Researcher: A lone arginine stands out among the polar, acidic and hydrophobic residues of this site on a Methanomicrobiales sulfur transfer protein involved in thiamine biosynthesis. The binder is an antibody Fv.

The target sequence is MHPARPVPHKVMKILLPDKSCRDAGPGPVTVDALLAKLGFDPVDVIVSRNGTLVTEDAVVGNDDEIRIIRIAHGG

The starting design is VH: QVQLQQPGAELVKPGASVKLSCKASGYSFRISALHWVKQRPGHGLEWIGEIIQILDKINYNEKIQKKATLTADKSSSTAFMQLSSLTSEDSAVYYCAREKVKKEKIVWGAGTTVTVSS VL: DILLTQSPAILSVSPGERVSFSCRASQSVFGDLHWYQQRTNGSPRLLIKYASKSMSGIPSRFSGSGSGTDFTLSINSVESEDIANYYCQQDYKKPYTFGSGTKLEIK

Predicted starting complex, target first:
Amino acid sequence: MHPARPVPHKVMKILLPDKSCRDAGPGPVTVDALLAKLGFDPVDVIVSRNGTLVTEDAVVGNDDEIRIIRIAHGG
Amino acid sequence: QVQLQQPGAELVKPGASVKLSCKASGYSFRISALHWVKQRPGHGLEWIGEIIQILDKINYNEKIQKKATLTADKSSSTAFMQLSSLTSEDSAVYYCAREKVKKEKIVWGAGTTVTVSS
Amino acid sequence: DILLTQSPAILSVSPGERVSFSCRASQSVFGDLHWYQQRTNGSPRLLIKYASKSMSGIPSRFSGSGSGTDFTLSINSVESEDIANYYCQQDYKKPYTFGSGTKLEIK
Repeated sequence: MHPARPVPHKVMKILLPDKSCRDAGPGPVTVDALLAKLGFDPVDVIVSRNGTLVTEDAVVGNDDEIRIIRIAHGG
Repeated sequence: QVQLQQPGAELVKPGASVKLSCKASGYSFRISALHWVKQRPGHGLEWIGEIIQILDKINYNEKIQKKATLTADKSSSTAFMQLSSLTSEDSAVYYCAREKVKKEKIVWGAGTTVTVSS
Repeated sequence: DILLTQSPAILSVSPGERVSFSCRASQSVFGDLHWYQQRTNGSPRLLIKYASKSMSGIPSRFSGSGSGTDFTLSINSVESEDIANYYCQQDYKKPYTFGSGTKLEIK
């Protein structure tokens, strides 16, 4: 008999620039707040939410798939 | 200065296909989303889809998925939308719009008027 | 799909009057609601992004407010060049959708 345990709350799935995955949450939060929590400077990255590009003002929620991509700096 | 160039008009026959172009001048096509929007009189504005090269992604409005095919040519900075199996309901103005996400800017083309007529 | 309901369909006002445009979403879009102006034979022009953020070059008489499901665009003193259709648009969830529009007429 399986003892009753709380089902984990849904969390945002974050694909980081190094291709590692991390859970974050809970949402909703702004992209700006998420980047600050993860230690990214917004000027250095672009963010996708469920396969679309979003700005720092956009809101992300617990069911969203988030990808953070570093912007290449030209020399 | 206008950054998106679209042909002004296309006259096509029912059942045919048409390929609409949207040429961006000057800047990297890669870090923007390019949207297509249909405007039919009496029906307002309808989002068709977007192409986002840095994500290698094309997102469609699922209600119109078989009608439109989005492509892009990186070397000419030109996006294309092919409309197939044309009917009178496809007569509309079709806009392209480029969203520069980091700049919070969107630039709209002047639109292409497609007329489907026998 | 998220339905955006704009009311009224037509606003008819005198120059200098304050006017408000309503947009209601069928579910929360949080702050991902944007306002466009489209003059006759013109392309859409973004006025307000994220409910209340005015775009560069937009006259200060335009302002936006709201969050969640209820949003308002206001013109505090209507001018004759404001004759246009006004659309709200959401990009919170695909497919992105526009409201049916409100036409502003000047008496």

Modeller: That is Arg49, which pairs with light-chain Asp32, while heavy-chain loops cover Leu53 nearby. Numbering is sequential along each chain, and residues without a chain name are the target's. All structures and outcomes here are model predictions, plausible but untested.

Researcher: Do heavy-chain p.Asn59His and light-chain p.Phe30Ile together weaken binding?

Modeller: Yes, predicted binding is weaker. In CDR-H2, histidine rests against Gly51 without asparagine's hydrogen bond to its backbone. In CDR-L1, the smaller isoleucine keeps Val59 but misses Pro28. Light-chain Tyr96 also loses its bond to Thr52. Either mutation could be responsible, and neither is kept.

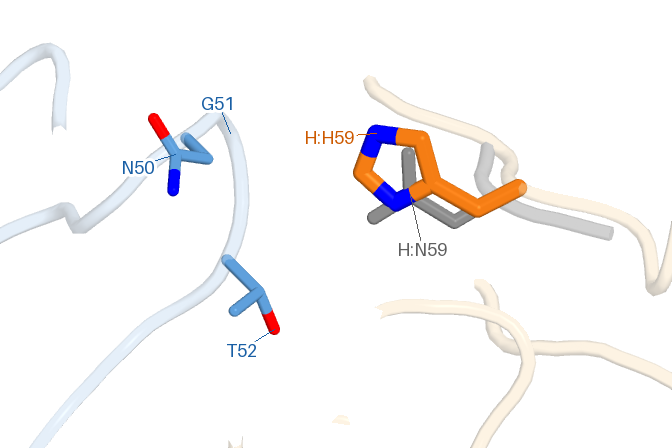
Heavy-chain p.Asn59His near Asn50, Gly51 and Thr52, with the old side chain gray, the new orange and the target blue. Each close-up shows one of several predicted models, with close polar atoms joined by dashes; the text goes by what most predictions agree on, which may be fewer bonds.

Researcher: Does heavy-chain p.Lys57Thr improve binding?

Modeller: No, it is predicted to be roughly neutral. Both side chains only graze Gly51, so this CDR-H2 position probably contributes little. The starting design remains the running best.

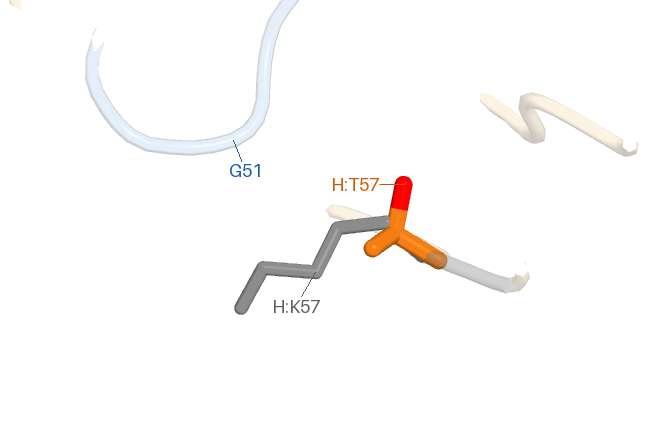
Heavy-chain p.Lys57Thr beside Gly51.

Researcher: Does heavy-chain p.Leu55His raise, lower or preserve binding?

Modeller: It lowers predicted binding sharply. This CDR-H2 leucine lies against Ser48, Gly51, Thr52 and Leu53, whereas the histidine candidate has no reliable placement on the target. A polar ring may be a poor substitute for a branched hydrocarbon here, so leucine stays.

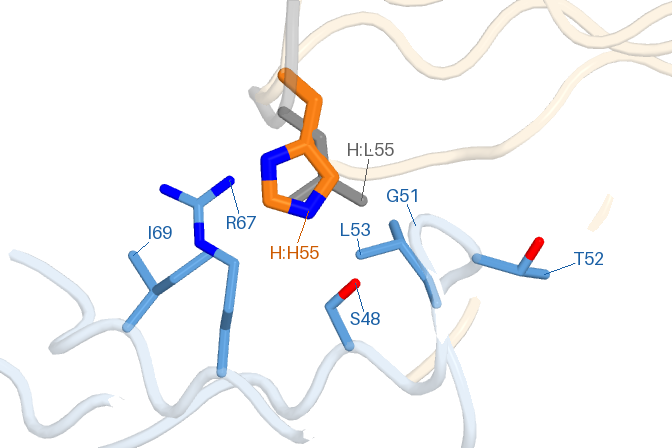
Heavy-chain p.Leu55His with Ser48, Gly51, Thr52 and Leu53.

Researcher: Is heavy-chain p.Glu104Gln beneficial, detrimental or neutral?

Modeller: Beneficial, in the prediction. The CDR-H3 glutamate sits close to Asp57, one negative charge against another. Glutamine keeps the contact with Thr55 and hydrogen-bonds to Asp57, so an attraction probably replaces a repulsion. Heavy-chain Ile31 also gains contact with Ile46 and Ile71. This candidate becomes the running best.

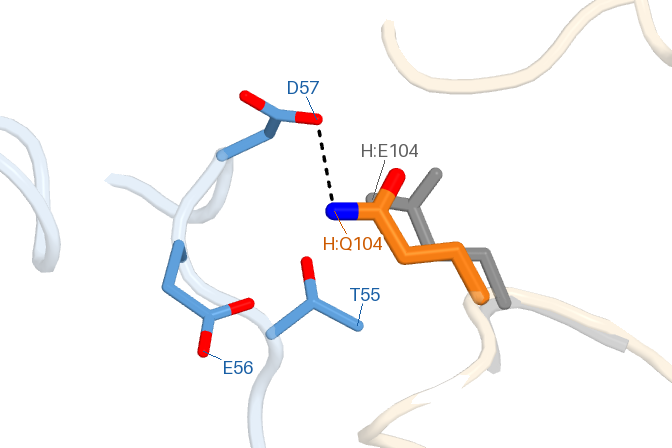
Heavy-chain p.Glu104Gln with Thr55, Glu56 and Asp57.

Researcher: Might heavy-chain p.Ser32Val and p.Leu55Tyr, with light-chain p.Tyr50Val, make a weaker binder?

Modeller: Yes, much weaker as modelled, with no dependable binding arrangement. The CDR-H1 serine only brushes Leu53, but the leucine covers Ser48, Thr52 and Leu53. The original CDR-L2 tyrosine hydrogen-bonds to Thr55 and lies over Asp57 and Ala58, which valine is presumably too short to do. The effects cannot be separated, and all are dropped.

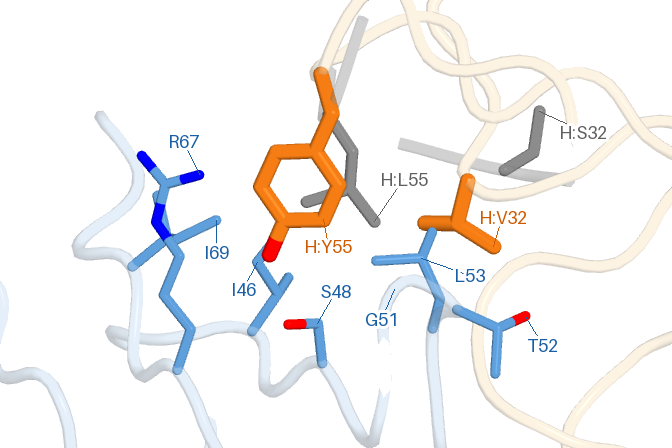
Heavy-chain p.Leu55Tyr and p.Ser32Val, laid onto the earlier design's pose, near Ile46, Ser48, Thr52 and Leu53.

Researcher: Is binding improved by heavy-chain p.Ile54Tyr?

Modeller: No, the prediction is about the same. The CDR-H2 isoleucine touches Ile46 and Leu53, and tyrosine keeps only Ile46, while heavy-chain Leu55 loses Ser48 and Thr52. The contacts do not explain why this costs so little. Isoleucine stays.

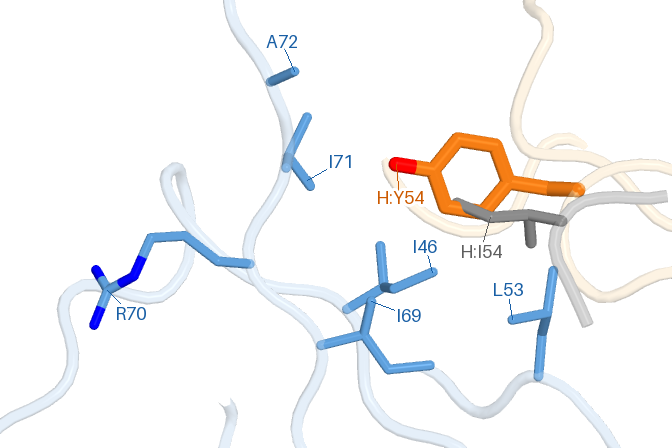
Heavy-chain p.Ile54Tyr with Ile46, Leu53, Ile69 and Ile71.

Researcher: Does light-chain p.Lys53Gly raise binding, lower it or leave it alone?

Modeller: It preserves predicted binding. Glycine gives up the CDR-L2 salt bridge to Asp57, while light-chain Asp32 gains a hydrogen bond to the Val59 backbone. That may compensate, or the bridge may simply be worth little. The running best keeps lysine.

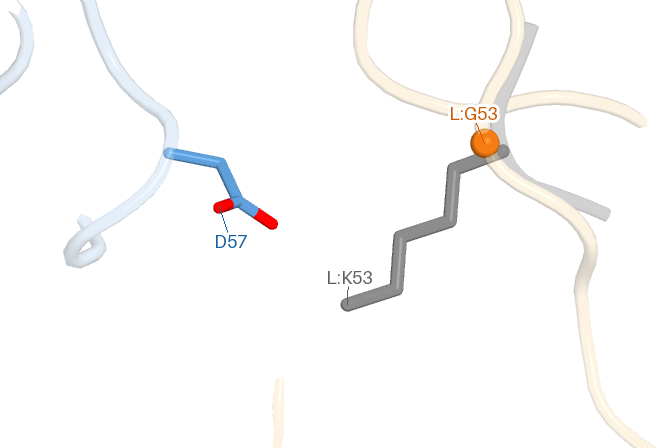
Light-chain p.Lys53Gly beside Asp57.

Researcher: Which label fits light-chain p.Tyr92Phe with p.Tyr96Pro: beneficial, detrimental or neutral?

Modeller: Beneficial, as computed. In CDR-L3, light-chain Tyr92 only skims Arg49 and Val59 in the running best, whereas phenylalanine bonds to Arg49 through its own backbone. Proline gives up a hydrogen bond to Thr52, as does heavy-chain Glu50, and light-chain Lys94 settles against that threonine. The loop may sit better, though neither mutation can be credited alone. Both carry forward.

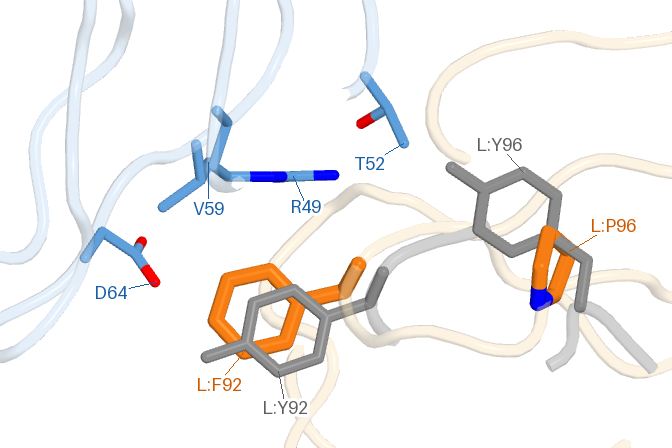
Light-chain p.Tyr92Phe and p.Tyr96Pro with Arg49, Thr52 and Val59.

Researcher: Would heavy-chain p.Glu50Tyr with light-chain p.Asp32Glu and p.Tyr50Lys weaken binding?

Modeller: Yes, the predicted loss is large, and the complex has no trustworthy geometry. The CDR-H2 glutamate hardly reaches Thr52, but the CDR-L1 aspartate pairs with Arg49 and the CDR-L2 tyrosine covers Thr55, Asp57 and Ala58. Lengthening the acid, removing that ring or adding bulk near Thr52 could each spoil the fit. None is kept.

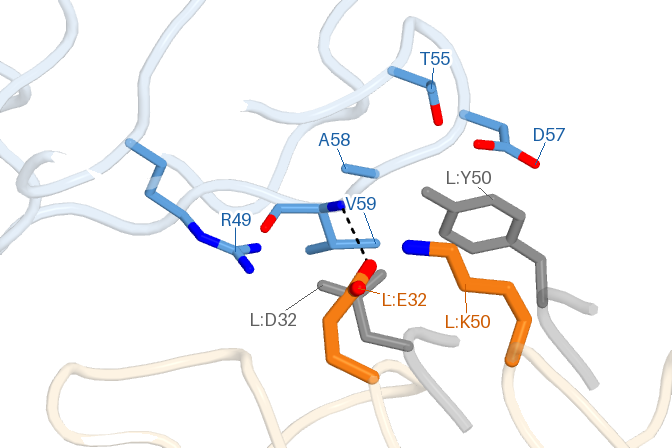
Light-chain p.Asp32Glu and p.Tyr50Lys with Arg49, Thr55, Asp57 and Ala58.

Researcher: Does heavy-chain p.Ile52Trp improve binding?

Modeller: No, it makes predicted binding far worse. Tryptophan touches Thr52 and Leu53 just as the CDR-H2 isoleucine does, and heavy-chain Glu50 regains its bond to Thr52. However, light-chain Phe92 loses Arg49 and light-chain Lys94 slips off Thr52. The bulky ring may shift the target away from CDR-L3. Isoleucine stays.

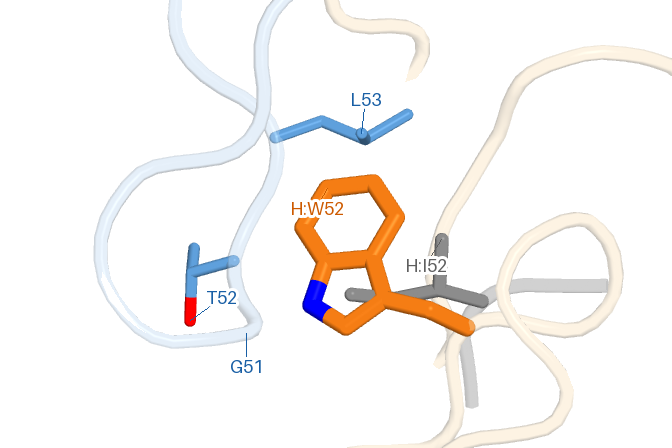
Heavy-chain p.Ile52Trp with Gly51, Thr52 and Leu53.

Researcher: Is binding raised, lowered or preserved by light-chain p.Asp91Tyr?

Modeller: Preserved, in the model. This CDR-L3 position bonds to Arg49 through its backbone, which tyrosine does equally, so the negative charge seems dispensable. The running best is unchanged.

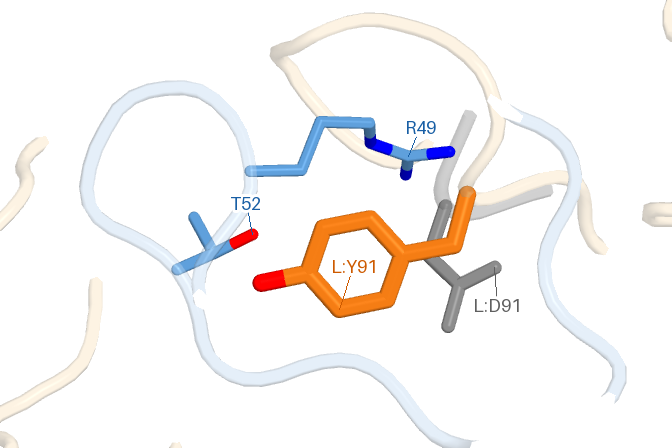
Light-chain p.Asp91Tyr with Arg49 and Thr52.

Researcher: Would you call light-chain p.Lys94His beneficial, detrimental or neutral?

Modeller: Neutral, by prediction. The CDR-L3 lysine bonds to the Asn50 backbone and leans on Thr52, while histidine makes no lasting contact. Heavy-chain Glu50 picks up a bond to Thr52, perhaps offsetting the loss. This candidate is not adopted.

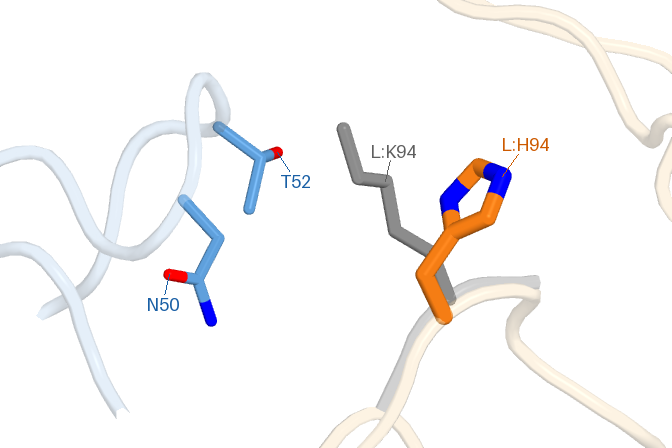
Light-chain p.Lys94His with Asn50 and Thr52.

Researcher: Does heavy-chain p.Val101Thr with light-chain p.Gly31Asp and p.Asp32Asn give a weaker binder?

Modeller: Not weaker, just equivalent as modelled. In CDR-H3, the more polar threonine keeps Leu53 but loses Val54 and Thr55. In CDR-L1, the new aspartate brushes Val59, and asparagine trades the Arg49 salt bridge for contact with Val59 and a bond to its backbone. Gains and losses may cancel, and none of these mutations carries forward.

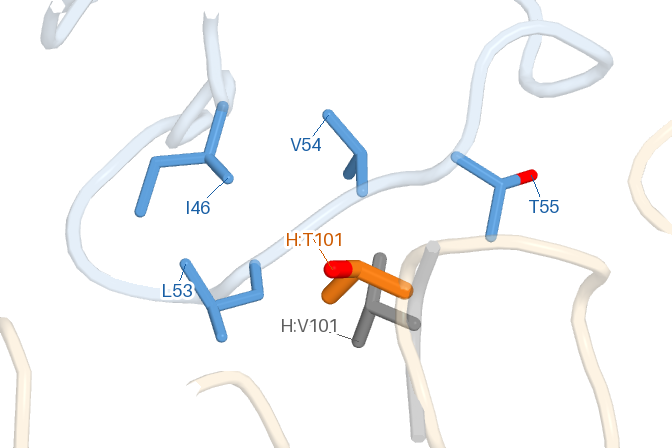
Heavy-chain p.Val101Thr with Ile46, Leu53, Val54 and Thr55.

Researcher: Do heavy-chain p.Ile52Phe and p.Asn59Ile, with light-chain p.Asp91Arg, improve binding?

Modeller: No, predicted binding is far worse. Phenylalanine keeps Thr52 and Leu53, but neighbouring heavy-chain Leu55 shifts from Ser48 and Leu53 to Ile69. The new isoleucine cannot make asparagine's bond to Gly51. Arginine keeps the backbone bond to Arg49, though it brings a like charge. Crowding would echo the tryptophan result, but no cause is isolated. All are dropped.

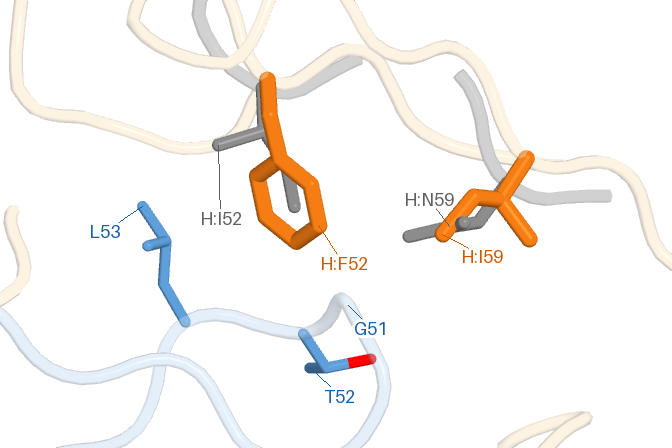
Heavy-chain p.Ile52Phe and p.Asn59Ile with Gly51, Thr52 and Leu53.

Researcher: Do heavy-chain p.Ala33Ile and p.Glu99Phe, with light-chain p.Lys94Leu, raise, lower or preserve binding?

Modeller: They raise predicted binding. Neither original heavy-chain residue holds a contact, but now isoleucine in CDR-H1 reaches Leu53 and phenylalanine in CDR-H3 meets Thr55. Leucine gives up lysine's contacts and only grazes Asn50, while heavy-chain Glu50 bonds to Thr52. Some neighbouring packing is lost, yet filling space with hydrophobic side chains plausibly outweighs it. Credit goes to the set, which enters the running best.

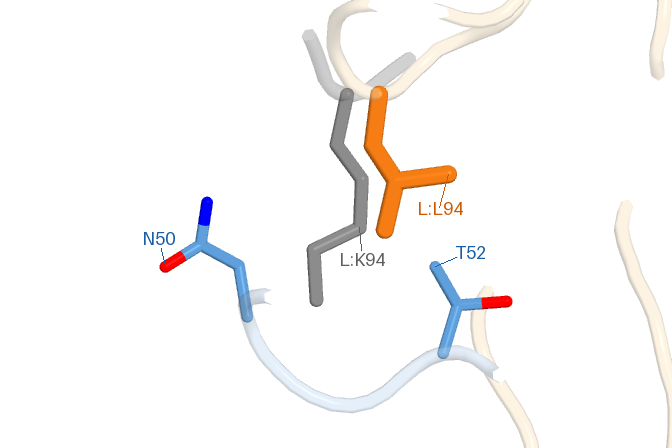
Light-chain p.Lys94Leu with Asn50 and Thr52.

Researcher: Are light-chain p.Phe30Asn, p.Tyr50Ser and p.Leu94Tyr together beneficial, detrimental or neutral?

Modeller: Strongly detrimental, in the prediction. The small polar replacements lose the old rings' contacts with Pro28 and Val59, and with Thr55, Asp57 and Ala58. Light-chain Asp32 also loses its salt bridge to Arg49. The new tyrosine bonds to Thr52, but that apparently cannot make up for so much lost surface. The running best stands.

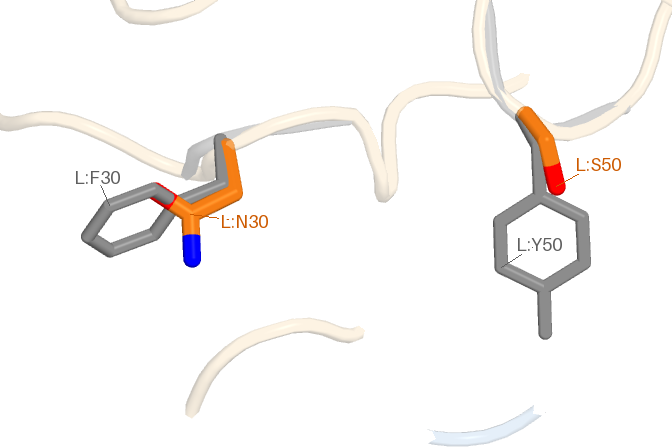
Light-chain p.Tyr50Ser and p.Phe30Asn, with the old binder laid onto the new pose.

Researcher: Do heavy-chain p.Ile52Val and p.Phe99Leu, with light-chain p.Lys53Pro, weaken binding?

Modeller: Yes, binding is expected to be weaker. Valine keeps Leu53 but loses Thr52, leucine does not reach Thr55, and proline gives up the Asp57 salt bridge. Since glycine is tolerated in place of that lysine, the lost packing is a likelier cause than the lost charge, though proline could also distort its loop. None is kept.

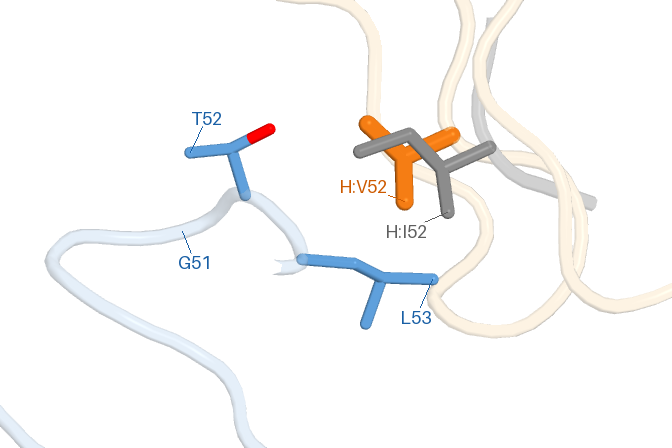
Heavy-chain p.Ile52Val with Gly51, Thr52 and Leu53.

Researcher: Which design is best overall?

Modeller: It carries heavy-chain p.Ala33Ile, p.Glu99Phe and p.Glu104Gln with light-chain p.Tyr92Phe, p.Lys94Leu and p.Tyr96Pro. It is predicted to bind far better than the start, with a confidently modelled interface.

Its sequence is VH: QVQLQQPGAELVKPGASVKLSCKASGYSFRISILHWVKQRPGHGLEWIGEIIQILDKINYNEKIQKKATLTADKSSSTAFMQLSSLTSEDSAVYYCARFKVKKQKIVWGAGTTVTVSS VL: DILLTQSPAILSVSPGERVSFSCRASQSVFGDLHWYQQRTNGSPRLLIKYASKSMSGIPSRFSGSGSGTDFTLSINSVESEDIANYYCQQDFKLPPTFGSGTKLEIK

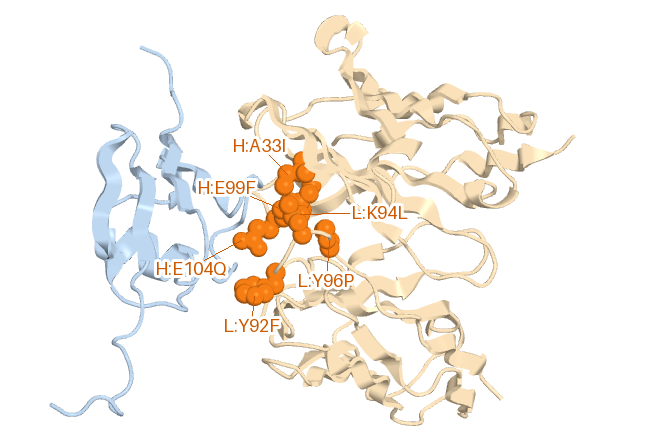
The final complex, with the target pale blue, the binder pale orange and side chains that differ from the start as orange spheres.

Researcher: What does this target want from a binder?

Modeller: The predictions favor branched hydrophobic side chains around Leu53, supplied by heavy-chain Ile33, Ile52, Leu55 and Val101. Around Thr55 and Asp57, they favor the rings of heavy-chain Phe99 and light-chain Tyr50, with a neutral hydrogen-bond donor at heavy-chain 104. Light-chain Phe30 covers Pro28 and Val59, and heavy-chain Asn59 offers an amide to the Gly51 backbone. These aromatic and asparagine preferences are less certain, since they come from combined mutations.

Arg49 is met by the CDR-L3 backbone and light-chain Asp32, although that salt bridge appears replaceable. Heavy-chain Lys102 pairs with Glu56 and bonds to the Pro42 and Val45 backbones, but no candidate probes it. Heavy-chain 54 and 57 and light-chain 53, 91 and 94 tolerate some change.

The predictions disfavor an acid at heavy-chain 104 beside Asp57, rings at heavy-chain 52 or 55, and combinations that remove light-chain Tyr50.